Designing a minibinder against the molybdopterin synthase catalytic subunit

The target is the molybdopterin synthase catalytic subunit: MAETKIVVGPQPFSVGEEYPWLAERDEDGAVVTFTGKVRNHNLGDSVNALTLEHYPGMTEKALAEIVDEARNRWPLGRVTVIHRIGELWPGDEIVFVGVTSAHRSSAFEAGQFIMDYLKTRAPFWKREATPEGDRWVEARESDQQAAKRW

The starting binder is: SISPEEKAPMLRFLRQVAFFARHGQPKARGWFEFFVDFLGPKARELVKMLKREGLITNEDFDFDRELEAAERR

The predicted pose of the binder on its target:
């Protein structure tokens, strides 16, 4: 039975705690995991927090549809997608994607597909706090190009 | 039929769509289309209500045109 775990919330996650469930199936010869972290890459600026917002319910449905499309394209075993929201600091683990399959190429390709579409289709948006209030951070063009290859 | 707790995050989402459209971000339409699919008939109710209240406009993203297009898919 194919199984999918999707979690969207402010709580930190542990890769070590997530891995055993992904690796449990004997039928799966490959386990691919990806962890995204908040980067500290502000040119000339001090380190700043960012706040991620989403619309609860809608975000989880969007992630589920991305995973469903991956399952239509590749034979997958278990899939975990965890995405944090709320206040995040450089170095924080923000996203985890785990994918299993009988074949390593399927697991790698599906993992990349899920991440590419997550970055563009999942309705997360960034906000930075300023003395004048919050401002919205522009999405990167490179994320749009990566999603288009699929 | 739309509660106050539902209204605020929906307004923030729609303003984010308009922001993306103003800055030429192609995902504005895809986000809106998914929003319409997610809410069903409530999406039209919400857009009409928020426009009537002056909280959103069609200036940066034509919510009326895009709503009609999404509903016809």
């Amino acid at each position: 039975m194919a199984e999918t775990k999707i979690v969207v919330g402010p709580q930190p996650f542990s890769v070590g705690e997530e891995y055993p469930w992904l690796a449990e199936r004997d039928e799966d010869g490959a386990v691919v995991t990806f962890t995204g972290k908040v980067r500290n890459h502000n040119l000339g600026d001090s380190v700043n927090a960012l706040t991620l917002e989403h619309y609860p319910g809608m975000t989880e449905k969007a992630l589920a549809e991305i995973v469903d499309e991956a399952r239509n394209r590749w034979p997958l075993g278990r899939v975990t997608v965890i995405h944090r929201i709320g206040e995040l600091w450089p170095g924080d683990e923000i996203v985890f994607v785990g994918v299993t399959s009988a074949h390593r190429s399927s697991a790698f390709e599906a993992g990349q597909f899920i991440m590419d579409y997550l970055k563009t289709r999942a309705p997360f948006w960034k906000r930075e706090a300023t003395p004048e209030g919050d401002r919205w951070v522009e999405a990167r063009e490179s994320d749009q190009q990566a999603a288009k290859r699929w | 039929s739309i509660s106050p707790e539902e209204k605020a995050p929906m307004l923030r989402f729609l303003r984010q769509v308009a922001f993306f459209a103003r800055h030429g971000q192609p995902k504005a339409r895809g986000w809106f289309e998914f929003f319409v699919d997610f809410l069903g008939p409530k999406a039209r109710e919400l857009v009409k209500m928020l426009k009537r209240e002056g909280l959103i406009t069609n200036e940066d993203f034509d919510f009326d045109r895009e709503l009609e297009a999404a509903e016809r898919r």

All structures here are computed, and each verdict on binding rests on those models rather than on measurement.

Problem: Could G30->L boost the binder's predicted affinity for the target?

Solution: No, predicted binding stays about level. Neither glycine nor leucine at this spot in the binder's second helix keeps a steady hold on the target. The starting binder remains the parent sequence.

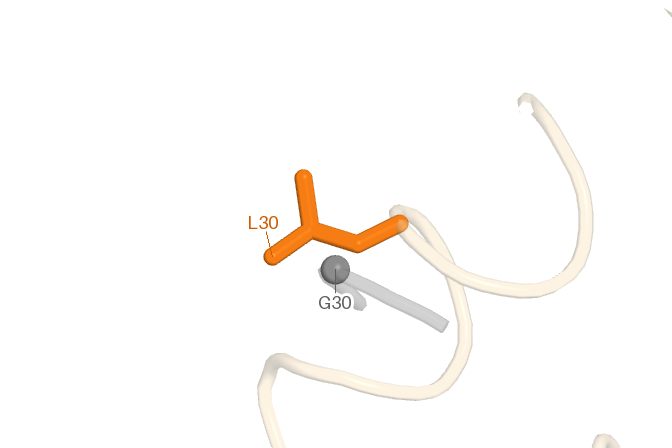
G30->L, with the old residue gray and the new one orange; target residues, blue in other close-ups, are too distant to be drawn. Dashes in these pictures mark polar contacts in a single prediction; the text counts only contacts that most of the models share.

Problem: Is the F34->M mutant predicted to be a weaker or stronger partner for the target?

Solution: Stronger, it appears. In the second helix, phenylalanine rests against target M58, K61, A62 and E65, whereas methionine meets M58 and P123. The binder shifts, bringing its F13 and F35 onto target Y55 while giving up some contacts, including a salt bridge from its R12 to target E53. A flexible side chain may allow this new seating. M34 enters the parent sequence.

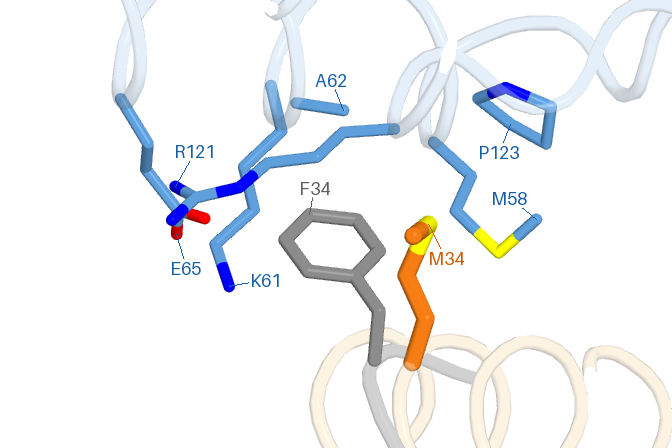
F34->M beside target M58, K61, A62, E65, R121 and P123.

Problem: Assume M34->I is introduced. Is binding predicted to drop?

Solution: No, it is predicted to stay about level. Isoleucine keeps target M58 and trades P123 for A62. Binder R12 regains its salt bridge, while binder F13 and F35 leave target Y55, so gains and losses may cancel. M34 stays.

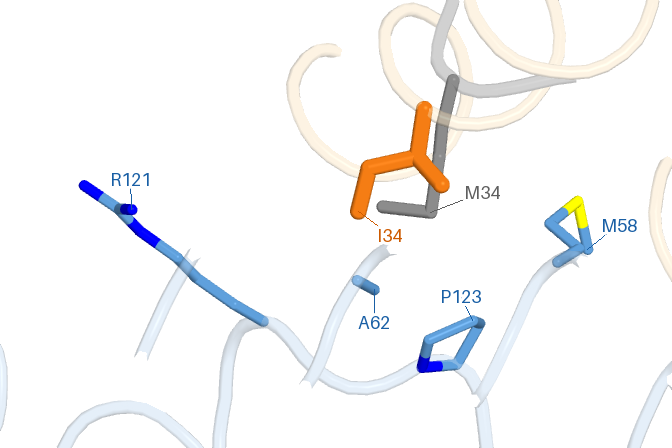
M34->I beside target M58, A62, R121 and P123.

Problem: Would F38->V make a stronger or weaker candidate in the models?

Solution: Far weaker, it seems. The ring of F38, in the second helix, covers target Y55, G57, M58 and K61. With valine, the binder cannot be placed reliably on the target, perhaps because so short a side chain cannot span this patch. F38 stays.

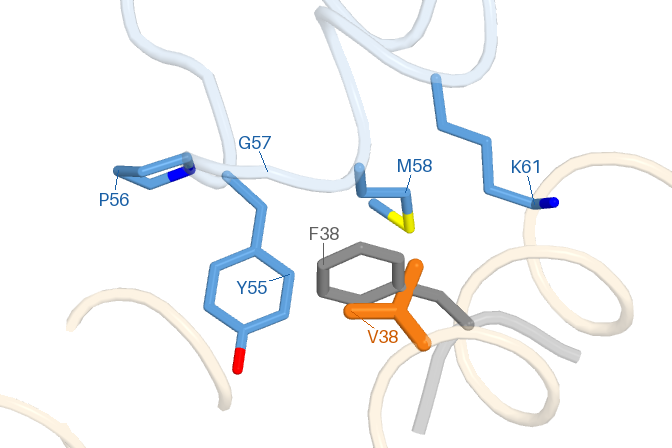
F38->V with target Y55, P56, G57, M58 and K61.

Problem: Do P9->R and G30->L together leave predicted binding intact?

Solution: Yes, and they are predicted to improve it. Position 9, in the first helix, moves from target Y55 to P56, and L30 now leans on target R121. The binder shifts, its R12 forming a salt bridge with target E53 and its W31 a hydrogen bond to the backbone of target R121. G30->L alone makes little difference, but that comparison predates M34, so neither mutation can take sole credit. Both are carried forward.

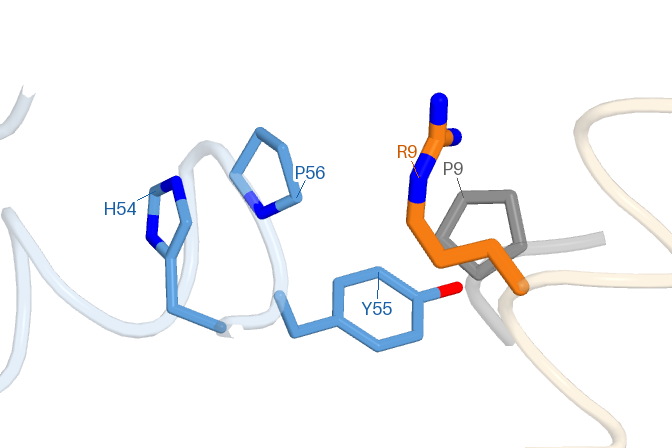
P9->R near target H54, Y55 and P56.

Problem: Could D37->L raise the computed affinity?

Solution: No, it is expected to reduce binding. D37, in the second helix, forms a salt bridge with target K61 while lying near the like-charged target E65. Leucine makes no lasting contact, which suggests that the bridge is worth more than any relief from repulsion. D37 stays.

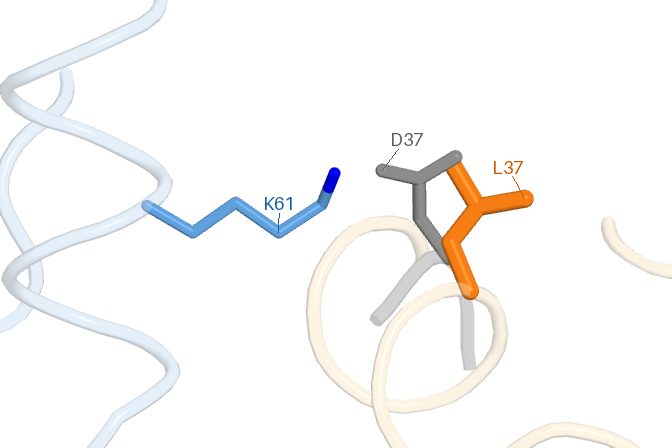
D37->L beside target K61.

Problem: Is the M34->Q mutant modelled as a weaker or stronger partner?

Solution: Apparently neither. In the current parent sequence, methionine touches target M58, A62, R121 and P123. Glutamine keeps M58 and hydrogen-bonds to the R121 backbone, a polar contact that may make up for the lost packing. M34 is retained.

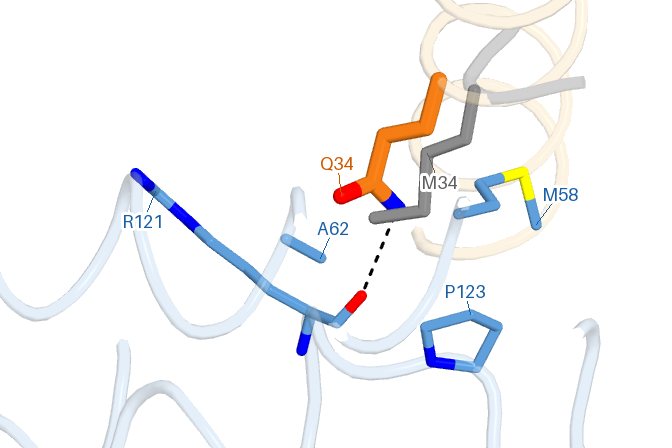
M34->Q with target M58, A62, R121 and P123.

Problem: Assume F13->S is introduced. Is binding predicted to drop?

Solution: Yes, it is predicted to drop sharply. From the first helix, F13 nestles among target Y55, M58 and W125, while serine only grazes Y55 and W125. A small polar group probably leaves this hydrophobic surface poorly covered, and new contacts elsewhere do not compensate. F13 stays.

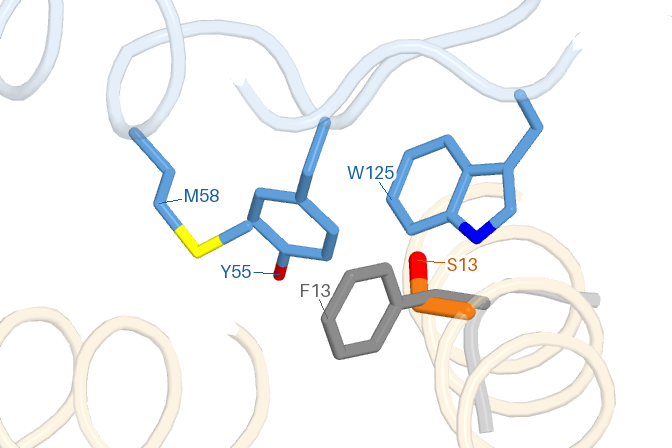
F13->S with target Y55, M58 and W125.

Problem: Would F38->H be predicted to give a stronger or weaker candidate?

Solution: Weaker, it seems. Histidine reaches target Y55, G57 and M58 just as phenylalanine does, though binder M34 loses target A62 and R121. Taken with the valine mutant, this suggests that a ring helps at position 38 and that a larger, less polar one suits the patch better. F38 is kept.

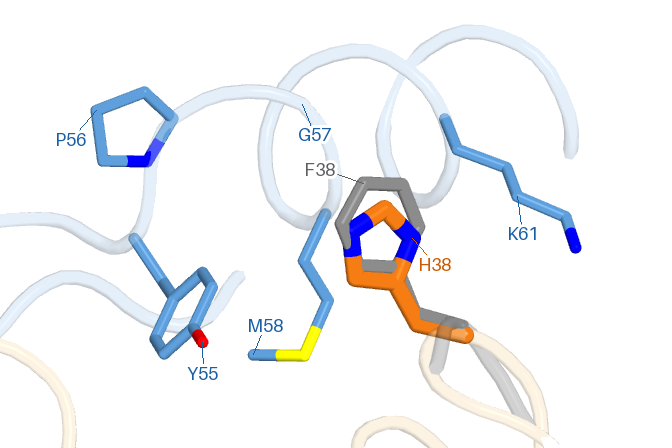
F38->H with target Y55, P56, G57, M58 and K61.

Problem: Does M10->Y leave modelled binding intact?

Solution: No, it is predicted to impair binding severely. M10, in the first helix, only brushes target Y55, whereas tyrosine both presses against it and hydrogen-bonds to it. These added contacts do not explain the loss, though the ring may be too bulky here. The parent sequence is unchanged.

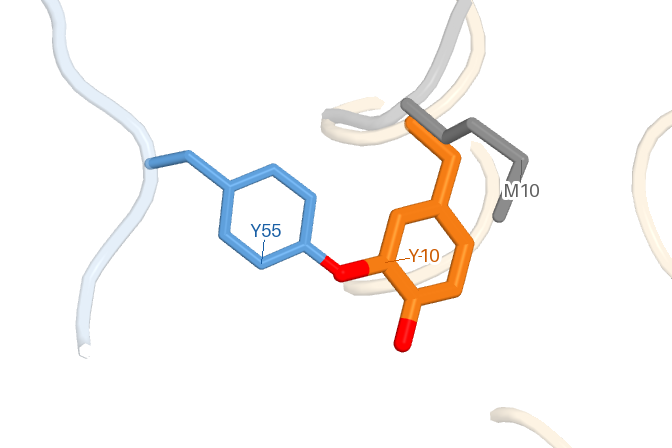
M10->Y beside target Y55.

Problem: Could M10->S boost the predicted affinity?

Solution: Yes, it is expected to boost binding. Serine replaces methionine's glancing touch on target Y55 with a hydrogen bond. Binder R9 gains target Y55 and binder K27 gains T120, although binder M34 loses A62 and R121. Since tyrosine also hydrogen-bonds to Y55, serine's small size is the likelier distinction. S10 joins the parent sequence.

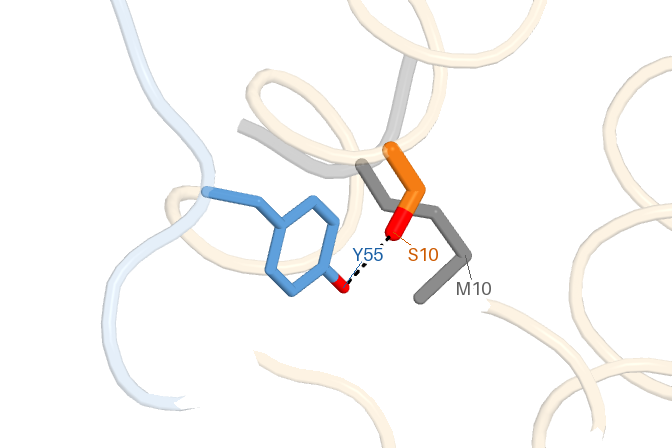
M10->S beside target Y55.

Problem: Is the mutant with W31->V and F38->E a weaker or stronger predicted partner?

Solution: Far weaker, it appears. In the second helix, W31 lies along target A122, P123, F124 and W125, and F38 covers target Y55, G57 and M58. With both rings gone, no trustworthy bound arrangement emerges. Lost hydrophobic packing is a plausible cause, but the blame cannot be divided. Neither mutation is kept.

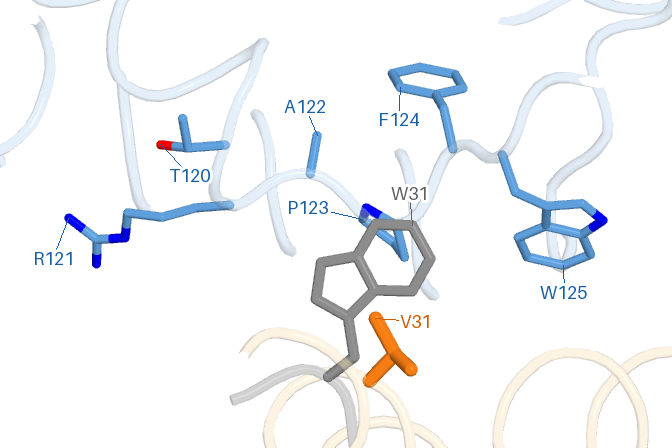
W31->V with target residues T120 through W125.

Problem: Assume E6->L and S10->W are introduced. Is binding predicted to drop?

Solution: Yes, a large drop is predicted. In the first helix, L6 settles against target Y55, which glutamate only skims. W10 keeps the hydrogen bond to Y55 and adds packing against it and target M58. However, binder F13 and F35 lose Y55, and binder M34 loses M58. Crowding at position 10 would fit the tyrosine result, though E6->L may contribute. Both are discarded.

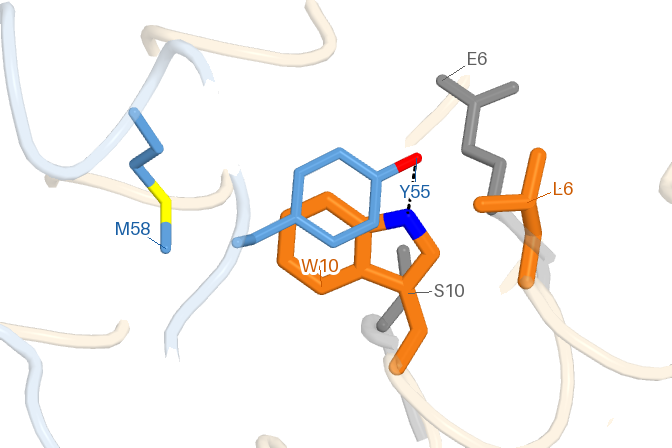
E6->L and S10->W with target Y55 and M58.

Problem: Would M34->W make a stronger or weaker candidate by prediction?

Solution: Neither; it seems equivalent. Tryptophan keeps methionine's contacts with target M58 and P123, adds A62 and R121, and hydrogen-bonds to E65. The salt bridge from binder D37 to target K61 disappears, possibly offsetting those gains. Evidently a large ring can be tolerated here, so size alone does not explain phenylalanine's poorer showing. M34 stays.

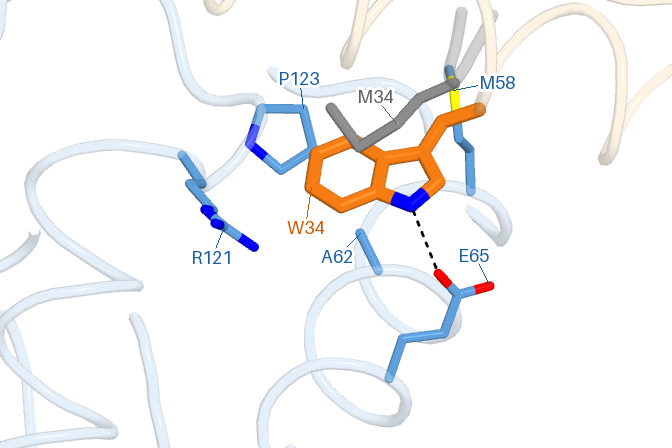
M34->W with target M58, A62, E65, R121 and P123.

Problem: Does R9->H leave predicted binding intact?

Solution: Yes, essentially untouched. Both side chains lie against target Y55 and P56, and the contacts exchanged elsewhere have little net effect. Arginine's full positive charge therefore seems unnecessary here. The parent sequence keeps R9.

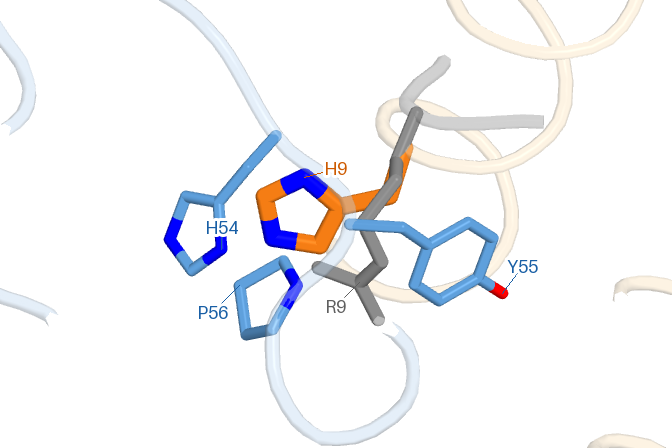
R9->H near target H54, Y55 and P56.

Problem: Could F19->M with F20->L boost the computed affinity?

Solution: Yes, the pair is predicted to boost binding. In the first helix, F19 rests on target W136 and E138, and F20 just reaches target A139. Neither replacement holds a steady contact, while binder M34 regains target A62 and R121 and binder K27 leaves target T120. Shedding the rings may let the binder settle better, but the contacts give no clear explanation and neither mutation is tested alone. Both are carried forward.

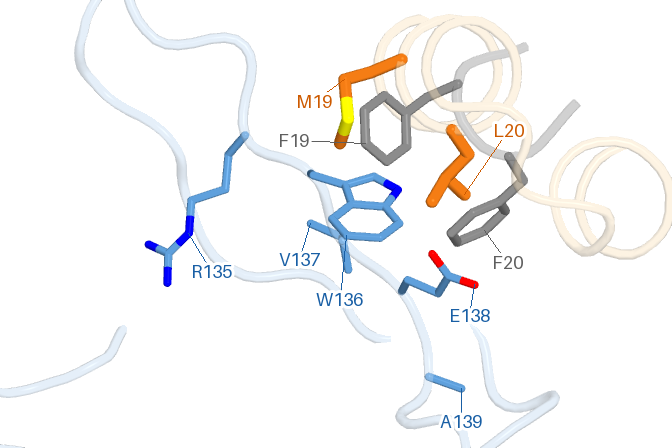
F19->M and F20->L with target residues R135 through A139.

Problem: Is the W31->F mutant expected to be a weaker or stronger partner?

Solution: Much weaker, it appears. Tryptophan hydrogen-bonds to the backbone of target R121 and lies against A122, P123 and W125. Phenylalanine keeps only A122 and P123, and binder M34 also loses R121. The site probably favors both the reach of the indole ring and its NH donor, which phenylalanine lacks. W31 stays.

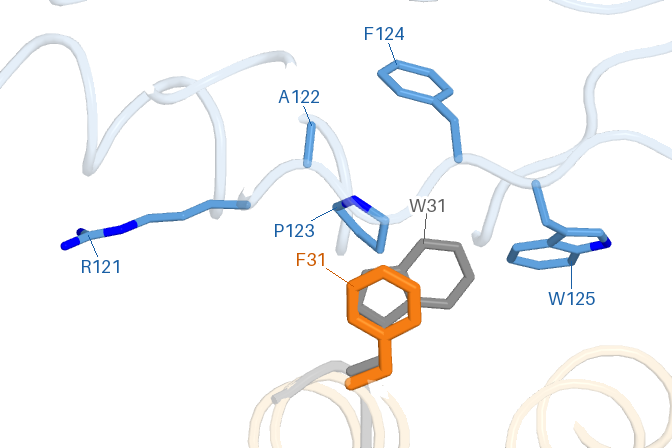
W31->F with target residues R121 through W125.

Problem: Assume Q25->Y is introduced. Is binding predicted to drop?

Solution: No, it is predicted to hold about level. In the loop between the binder's first two helices, glutamine touches target W136, while tyrosine touches E138 instead. The exchange seems an even one, and Q25 stays.

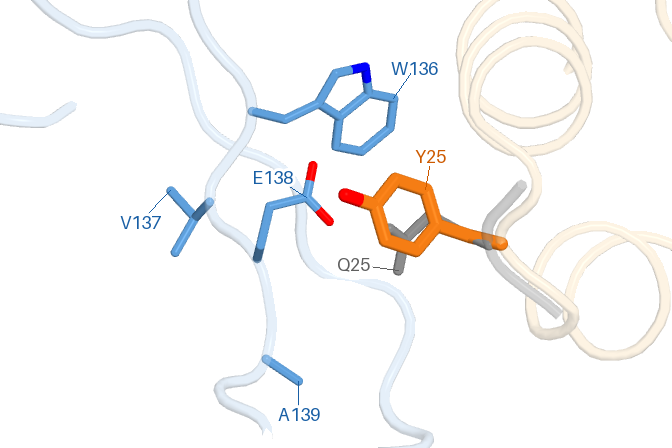
Q25->Y with target W136, V137, E138 and A139.

The best design overall carries P9->R, M10->S, F19->M, F20->L, G30->L and F34->M. It is predicted to bind far better than the starting binder, and its interface is modelled with confidence. Its sequence is: SISPEEKARSLRFLRQVAMLARHGQPKARLWFEMFVDFLGPKARELVKMLKREGLITNEDFDFDRELEAAERR

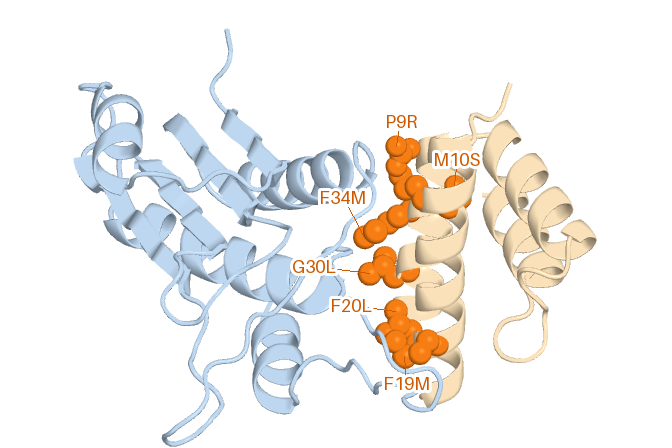
The whole complex, with the target pale blue, the binder pale orange and the side chains that differ from the start as orange spheres.

Against this target, the predictions favor aromatic anchors at binder positions 13, 31 and 38. Phenylalanine at 13 meets target Y55, M58 and W125, and phenylalanine at 38 covers target Y55, G57 and M58. Tryptophan at 31 lies on the target's A122, P123 and W125 and hydrogen-bonds to the backbone of R121. Around these anchors, the models prefer a small hydrogen-bonding serine at binder position 10, facing target Y55, and an acidic side chain at 37, paired with target K61.

Other binder positions allow more choice. Methionine, isoleucine, glutamine and tryptophan fare similarly at 34, as do arginine and histidine at 9 and glutamine and tyrosine at 25. Leucine at 30 is favored in combination with R9, and methionine at 19 with leucine at 20 is preferred to a pair of phenylalanines. The predictions argue against shrinking the anchors or making them polar, placing a bulky ring at position 10, and trading the charge at 37 for a hydrophobic side chain.